# Designing a minibinder for a TF-B3 domain-containing protein

The target is a TF-B3 domain-containing protein from *Carpinus fangiana*.

Target sequence: MAEPAPTLPVGIERDLRARGFTGLMFFAEKRLIQNDLSLKHDRLQIEVVTNIPYLTPQEQATLDCGEGIQVTLMNSQVFDWNLTLRRNLRGGASSYVLTNNWYNVAMNQIAPGQTRLQVNQIVRLWSCRIPGDAVFYVFVEALIESRSRERGRRR

Starting binder sequence: NADRERFRRQFGEGLDLDGQIQAVDNRRIELYDKIYIGENTDQEFDEFRRLYKYFQFLKREQAARQ

Predicted starting complex, target first:
Amino acid sequence: MAEPAPTLPVGIERDLRARGFTGLMFFAEKRLIQNDLSLKHDRLQIEVVTNIPYLTPQEQATLDCGEGIQVTLMNSQVFDWNLTLRRNLRGGASSYVLTNNWYNVAMNQIAPGQTRLQVNQIVRLWSCRIPGDAVFYVFVEALIESRSRERGRRR
Amino acid sequence: NADRERFRRQFGEGLDLDGQIQAVDNRRIELYDKIYIGENTDQEFDEFRRLYKYFQFLKREQAARQ
């Protein structure tokens, strides 16, 4: 929480801005556990750092009532999935889930050199909008082993 | 399609399906390393995106041969 927000890969951010996206704002990081990779659960459980940037007041109110909002999730290859973001009412006050297709995301390789996400891998989430577009976008970065070691060395 | 033909010529020379999958993934890793530090061209980024779809095509072919 006191650490600076992680930076995106430079070429990804450049491409997304050229496509009309707002600046991406980091909101969550998760070290994956087995339940995040389960077909049965089909969800990523996350703890939001402060808030989820770029939500409209209506979208935030929907989440606060325990209802889901539709999101479009993108990865490093800028591939789009439709998911649902929902409060995790059984978790802490800042606990959310991405569900209704998360297993498909996890099983389709997010990072080069991998065929699926794995336990203990770190994923990072960023939100953004395209002005004039009603869609709420989430960018996911799945850290590959060498970059995770590099970031760990900086500690 | 045209991407599949081009990539089949580029990555198929003398390789079985598993070898093609590895060769494609090696190229994806190479491109992503450039993208990560911003040293990629627009053409390299476009290749990176297209290779994801081709990689998934090859993985579907691999699964179909079980």
């Amino acid at each position: 929480m006191a650490e600076p927000a992680p930076t995106l890969p430079v070429g990804i951010e450049r491409d997304l801005r050229a496509r009309g996206f707002t600046g991406l704002m980091f909101f969550a990081e998760k070290r994956l556990i087995q339940n995040d990779l389960s077909l049965k659960h089909d969800r990523l459980q996350i703890e939001v750092v402060t808030n989820i940037p770029y939500l409209t007041p209506q979208e935030q109110a929907t989440l606060d009532c325990g209802e889901g909002i539709q999101v479009t999730l993108m990865n490093s290859q800028v591939f789009d999935w439709n998911l649902t973001l929902r409060r995790n009412l059984r978790g802490g006050a800042s606990s959310y889930v991405l569900t209704n297709n998360w297993y498909n995301v996890a099983m389709n390789q997010i990072a080069p050199g991998q065929t699926r996400l794995q336990v203990n891998q770190i994923v990072r989430l960023w939100s953004c909008r395209i002005p004039g577009d009603a869609v709420f976008y989430v960018f996911v970065e799945a850290l590959i082993e060498s970059r995770s070691r590099e970031r760990g060395r900086r500690r | 399609n045209a991407d599949r033909e081009r990539f089949r010529r580029q990555f198929g020379e003398g390789l079985d399906l598993d070898g093609q999958i590895q060769a494609v993934d090696n190229r994806r890793i190479e491109l992503y390393d450039k993208i990560y530090i911003g040293e990629n061209t627009d053409q390299e980024f476009d290749e990176f995106r297209r290779l994801y779809k081709y990689f998934q095509f090859l993985k579907r072919e691999q699964a179909a041969r079980q």

Every structure and outcome here comes from computational prediction, with no assay behind it.

## The face of helix 3

The first variant, Phe45Tyr/Tyr52Lys, sharply decreases predicted affinity. In the starting design, binder Phe45 rests against target Ile12, Asp15 and Val78, and binder Tyr52 against target Gln77 and Phe79. The variant has no reliable predicted pose. Burying a new hydroxyl or trading a ring for a charge could each be costly, but the two effects cannot be separated. The starting design remains the template, the best design so far, from which the next variant is made.

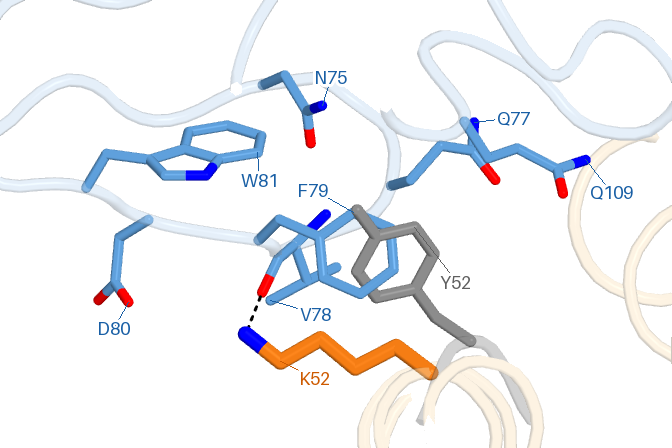
Tyr52Lys, with the old side chain in gray, the new one in orange, and target residues including Gln77, Val78 and Phe79 in blue. Dashes in these pictures mark polar contacts in a single prediction; the description keeps to bonds found in a majority of the models.

With Arg49His, predicted affinity is essentially unchanged. The arginine only grazes target Gln77 and Val78, whereas histidine hydrogen-bonds to the backbone of target Ser76 and lies against target Gln77 and Phe79. The added contacts bring no clear benefit, so the template keeps arginine.

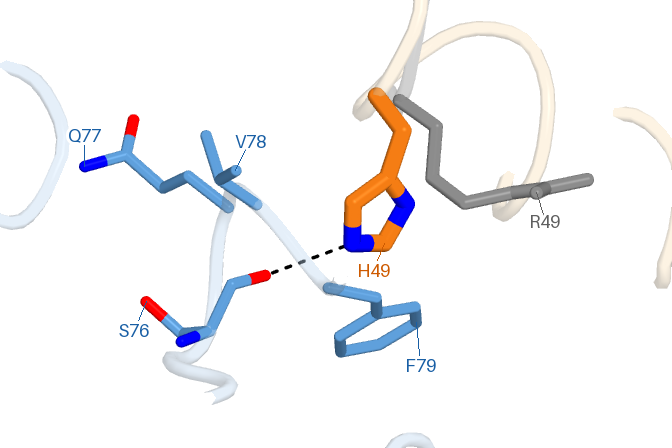
Arg49His beside target Ser76, Gln77, Val78 and Phe79.

## The loop between helices 2 and 3

Gly38Trp causes a large decrease in predicted affinity. The backbone of binder Gly38 hydrogen-bonds to target Arg14; with tryptophan, the binder cannot be placed with confidence. Glycine allows tight turns and close approaches, and a bulky ring may prevent either.

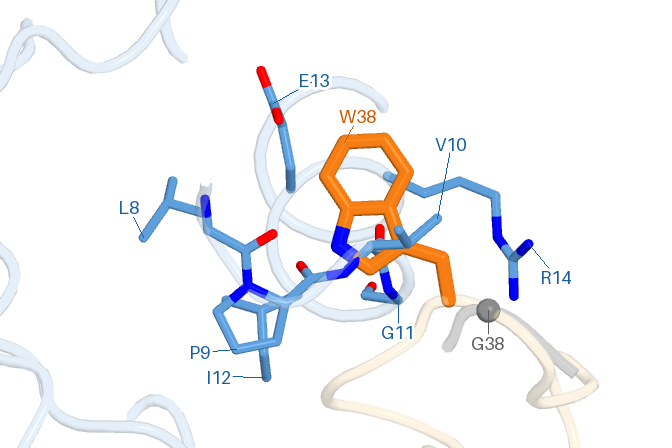
Gly38Trp laid onto the template's pose, near target Val10, Gly11 and Arg14.

For Gly38Leu/Gln56Trp, predicted affinity decreases steeply. Besides altering the loop, this variant removes binder Gln56, which hydrogen-bonds from helix 3 to target Asn108. No dependable pose emerges. The result fits a need for glycine at position 38, although the tryptophan may also contribute.

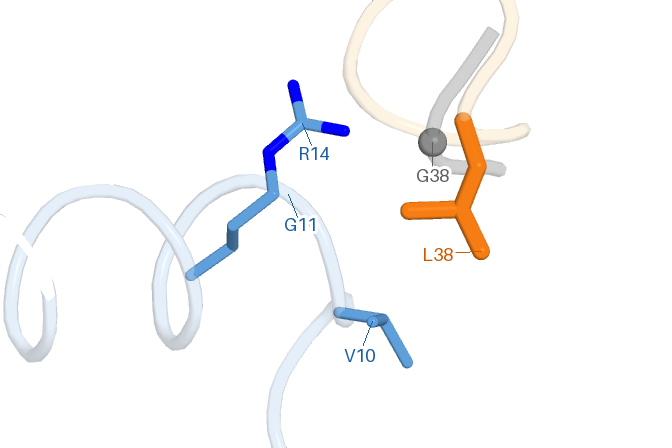
Gly38Leu beside target Val10, Gly11 and Arg14.

## Helix 2 at the target's Gly113 loop

Asp25Gln greatly decreases predicted affinity. Binder Asp25 hydrogen-bonds to the backbone of target Gly113, while the variant's pose is too uncertain to assign contacts. A short carboxylate is a good acceptor for a backbone NH, and the longer, neutral glutamine may fit that role poorly.

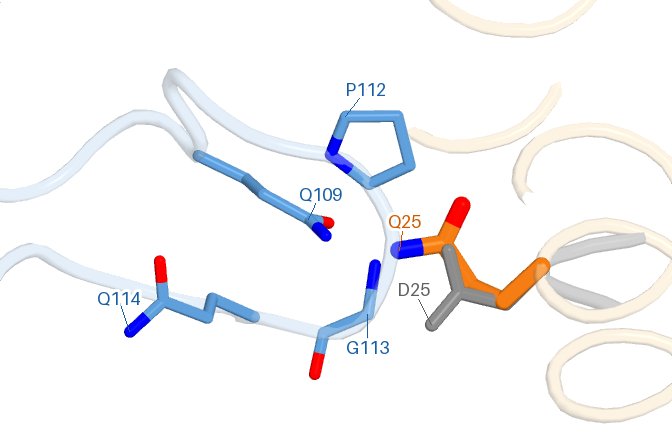
Asp25Gln laid onto the template's pose, near target Gln109, Pro112 and Gly113.

## Around target Pro9, Asp15 and Gln77

Phe45Met, in helix 3, increases predicted affinity. Methionine keeps the ring's contacts with target Ile12 and Asp15 but gives up target Val78. One turn along the helix, binder Arg49 gains a salt bridge to target Asp15, a hydrogen bond to the backbone of target Ser76, and contact with target Gln77. A slimmer, flexible hydrophobic side chain may let its neighbor settle closer to the target. This variant becomes the template.

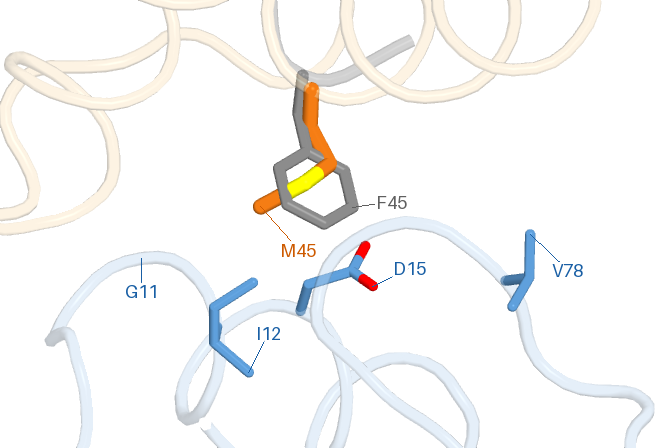
Phe45Met among target Gly11, Ile12, Asp15 and Val78.

After Tyr52Leu, predicted affinity decreases markedly. In the current template, binder Tyr52 lies against target Gln77 and Val78 and hydrogen-bonds to the backbone of target Asn108. Leucine touches target Gln77 and Ile110 but has no hydroxyl to offer, and binder Arg49 loses its contact with target Gln77. The site seems to suit the reach and broad face of tyrosine, which stays.

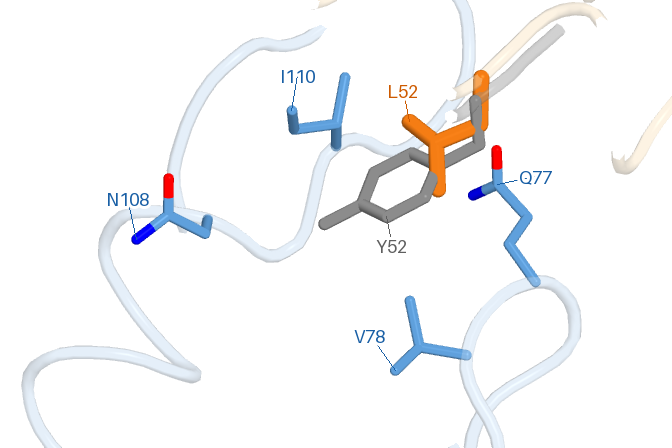
Tyr52Leu with target Gln77, Val78, Asn108 and Ile110.

Tyr36Leu/Arg49His brings an increase in predicted affinity. At the end of helix 2, binder Leu36 retains contact with target Pro9 and the backbone hydrogen bond with target Val10, dropping the tyrosine's contact with target Arg147. Binder Arg49 pairs with target Asp15 but sits close to the like charge of target Arg19. Histidine hydrogen-bonds to both and still touches target Phe79. Elsewhere, binder Phe55 gains contact with target Gln109, while binder Arg28 and Tyr52 lose hydrogen bonds to the target backbone.

A mostly neutral histidine plausibly relieves charge repulsion. Yet Arg49His alone makes little difference in the starting design, so the gain may depend on Met45, on Leu36 or on the combination. Both replacements join Met45 in the template.

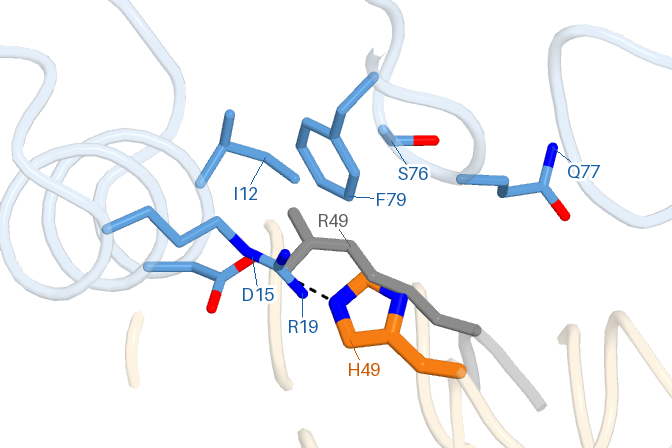
Arg49His with target Asp15, Arg19, Gln77 and Phe79.

## Both helices around target Pro112

Tyr32Ile/Gln56Phe decreases predicted affinity by a wide margin. Binder Tyr32, in helix 2, sits against target Pro112 and Ile144, whereas binder Gln56 now only brushes target Gln109. The variant yields no trustworthy pose. Aromatic rings stack well on proline, which makes the lost tyrosine a likely cause, though it is not tested alone.

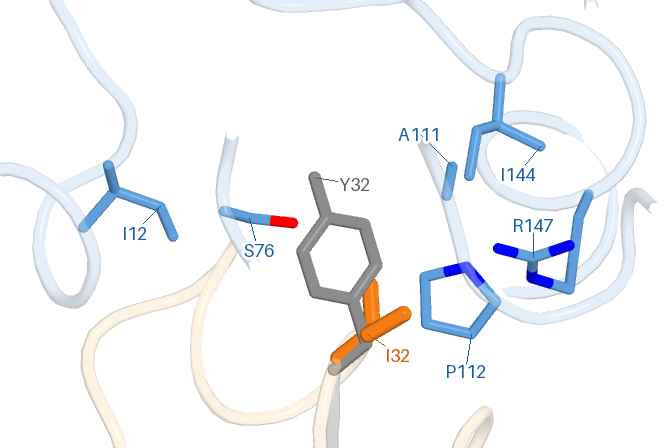
Tyr32Ile laid onto the template's pose, near target Ile12, Pro112 and Ile144.

With Asp25Glu/Phe48Lys comes a large decrease in predicted affinity. Binder Glu25 still bonds to the backbone of target Gly113 but lacks the bond that aspartate now makes to target Gln109. Binder Phe48 covers target Gln77 and Pro112; lysine instead forms a salt bridge with target Asp15 and a hydrogen bond to the backbone of target Ser76. Binder Leu36 and Asn40 also lose their backbone bonds to target Val10 and Arg14. The new polar contacts apparently cannot repay these losses.

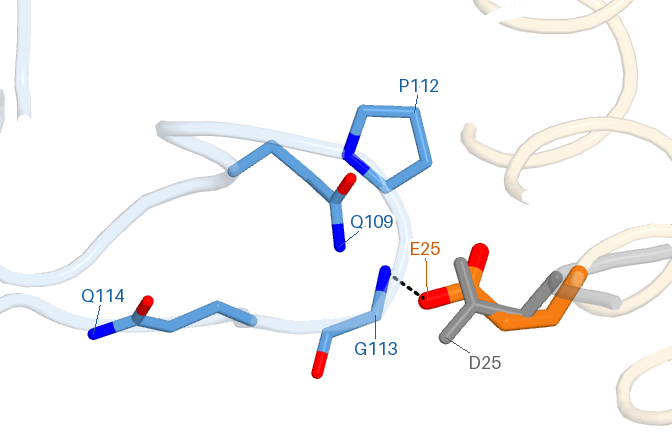
Asp25Glu beside target Gln109, Pro112 and Gly113.

Arg28Leu/Asp33Arg, both in helix 2, strongly decreases predicted affinity. Binder Leu28 keeps contact with target Pro112 but cannot make arginine's hydrogen bond to target Gln77. Binder Asp33 just reaches target Arg147, and its replacement finds no stable partner. In helix 3, binder His49 and Tyr52 lose contact with target Phe79 and Val78, respectively. The missing bond, a new positive charge near target Arg147, or both may be responsible.

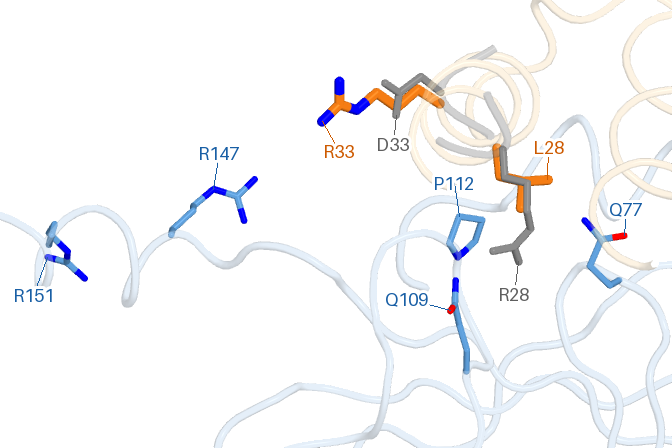
Arg28Leu/Asp33Arg with target Gln77, Pro112, Arg147 and Arg151.

## The aliphatic side chains of helix 2

In the Ile29Met/Leu36Ile variant, predicted affinity decreases sharply. Binder Met29 touches target Pro112 and Gly113, just as isoleucine does. Binder Ile36 preserves the backbone bond with target Val10 but no longer rests on target Pro9. Isoleucine branches closer to the backbone than leucine, so shape may matter here, although an effect of Met29 cannot be excluded.

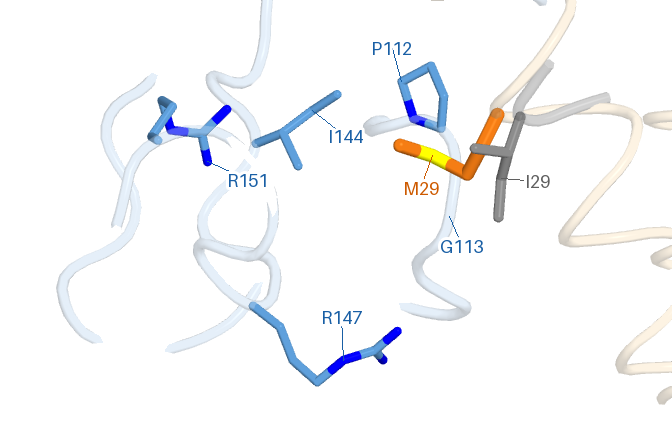
Ile29Met near target Pro112, Gly113 and Ile144.

Leu36Ser produces a large decrease in predicted affinity. Again the backbone bond with target Val10 survives while contact with target Pro9 disappears, and a new contact between binder Tyr32 and target Ile12 does not compensate. Tyrosine and leucine both reach the proline, whereas isoleucine and serine do not, suggesting that this nonpolar contact is the side chain's main job. The template keeps Leu36.

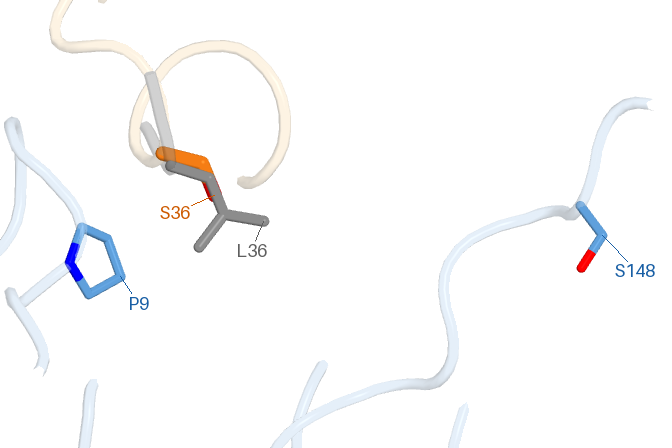
Leu36Ser with target Pro9 and Ser148.

## The middle of helix 3

Phe48Leu decreases predicted affinity greatly. Leucine still touches target Gln77 but misses target Pro112. Next door, binder His49 loses its hydrogen bond to target Asp15 and engages target Ser76 and Gln77. Hydrophobic character alone seems insufficient: the phenyl ring spans two target loops and may also help position the histidine.

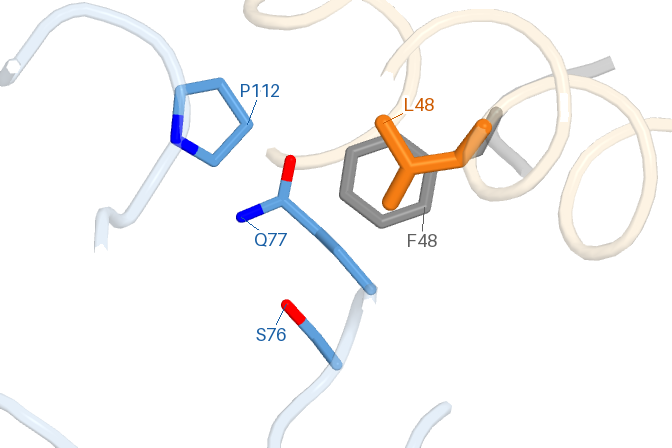
Phe48Leu beside target Ser76, Gln77 and Pro112.

For Asp25Glu/His49Phe, predicted affinity decreases. Binder Glu25 this time keeps the hydrogen bonds to both target Gln109 and Gly113. Binder Phe49 lies against target Gln77 and Phe79 but cannot hydrogen-bond to target Asp15 and Arg19. Losing those polar links is a plausible cause, despite added contacts from binder Met45 to target Gly11 and Ile12, but the longer acid may carry its own cost.

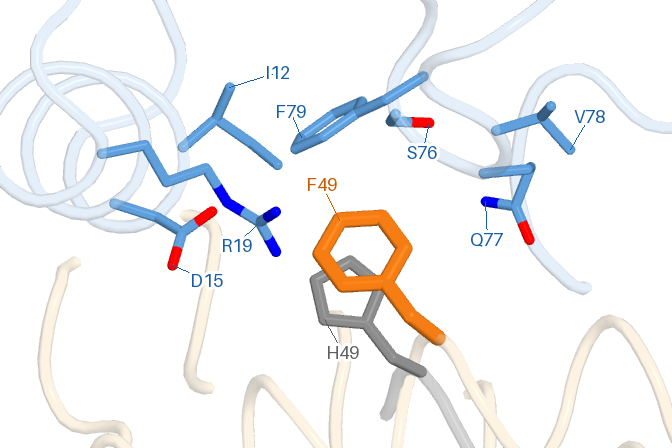
His49Phe among target Asp15, Arg19, Gln77 and Phe79.

## Helix 2 against target Pro9 and Pro112

Tyr32Asn/Leu36Lys leads to a steep decrease in predicted affinity. In the template, binder Tyr32 covers target Pro112 and Ile144, and binder Leu36 covers target Pro9. No reliable pose is found for the variant. A small amide and a charged side chain probably suit these nonpolar surfaces poorly, though their separate effects are unknown.

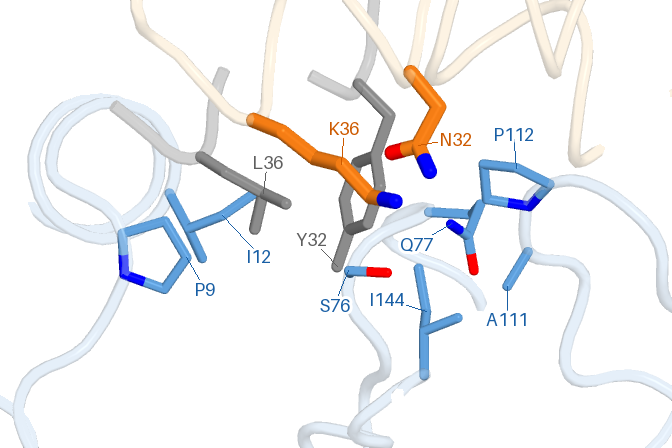
Tyr32Asn/Leu36Lys with target Pro9, Ile12, Pro112 and Ile144.

## The whole interface

The best design overall is Tyr36Leu/Phe45Met/Arg49His, with a large increase in predicted affinity over the start and a confidently modelled interface.

Final binder sequence: NADRERFRRQFGEGLDLDGQIQAVDNRRIELYDKILIGENTDQEMDEFHRLYKYFQFLKREQAARQ

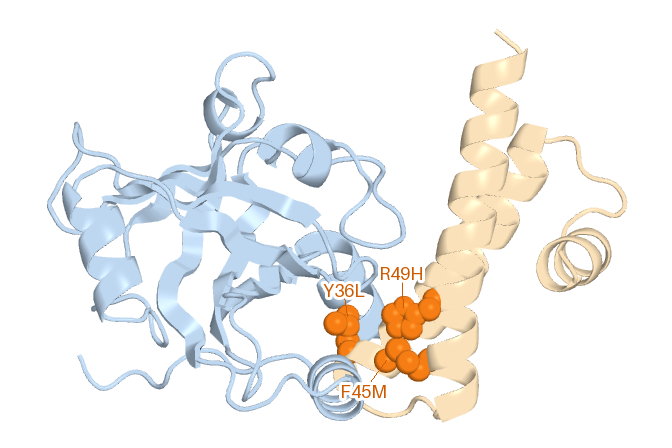
The final complex, with the target in pale blue, the binder in pale orange, and side chains that differ from the start as orange spheres.

The predictions favor aromatic rings at binder positions 48 and 52, and probably 32, spread over target Gln77, Val78 and Pro112. They favor flexible methionine at binder position 45 and a side chain at 36, such as leucine, that reaches target Pro9. Binder Ile29 and Ile35 add nonpolar contact, though neither is tested alone.

Around this core, the favored design has Asp25 bonding to target Gln109 and Gly113, Arg28 to target Gln77, and, alongside Met45 and Leu36, His49 to target Asp15 and Arg19. The binder backbone at positions 35, 36, 38 and 40 bonds to target Val10, Gly11 and Arg14, with glycine preferred at 38.

The predictions argue against bulk at binder position 38, glutamine at 25, leucine in place of the helix 3 rings at 48 and 52, and polar or charged side chains where the binder covers the target's prolines.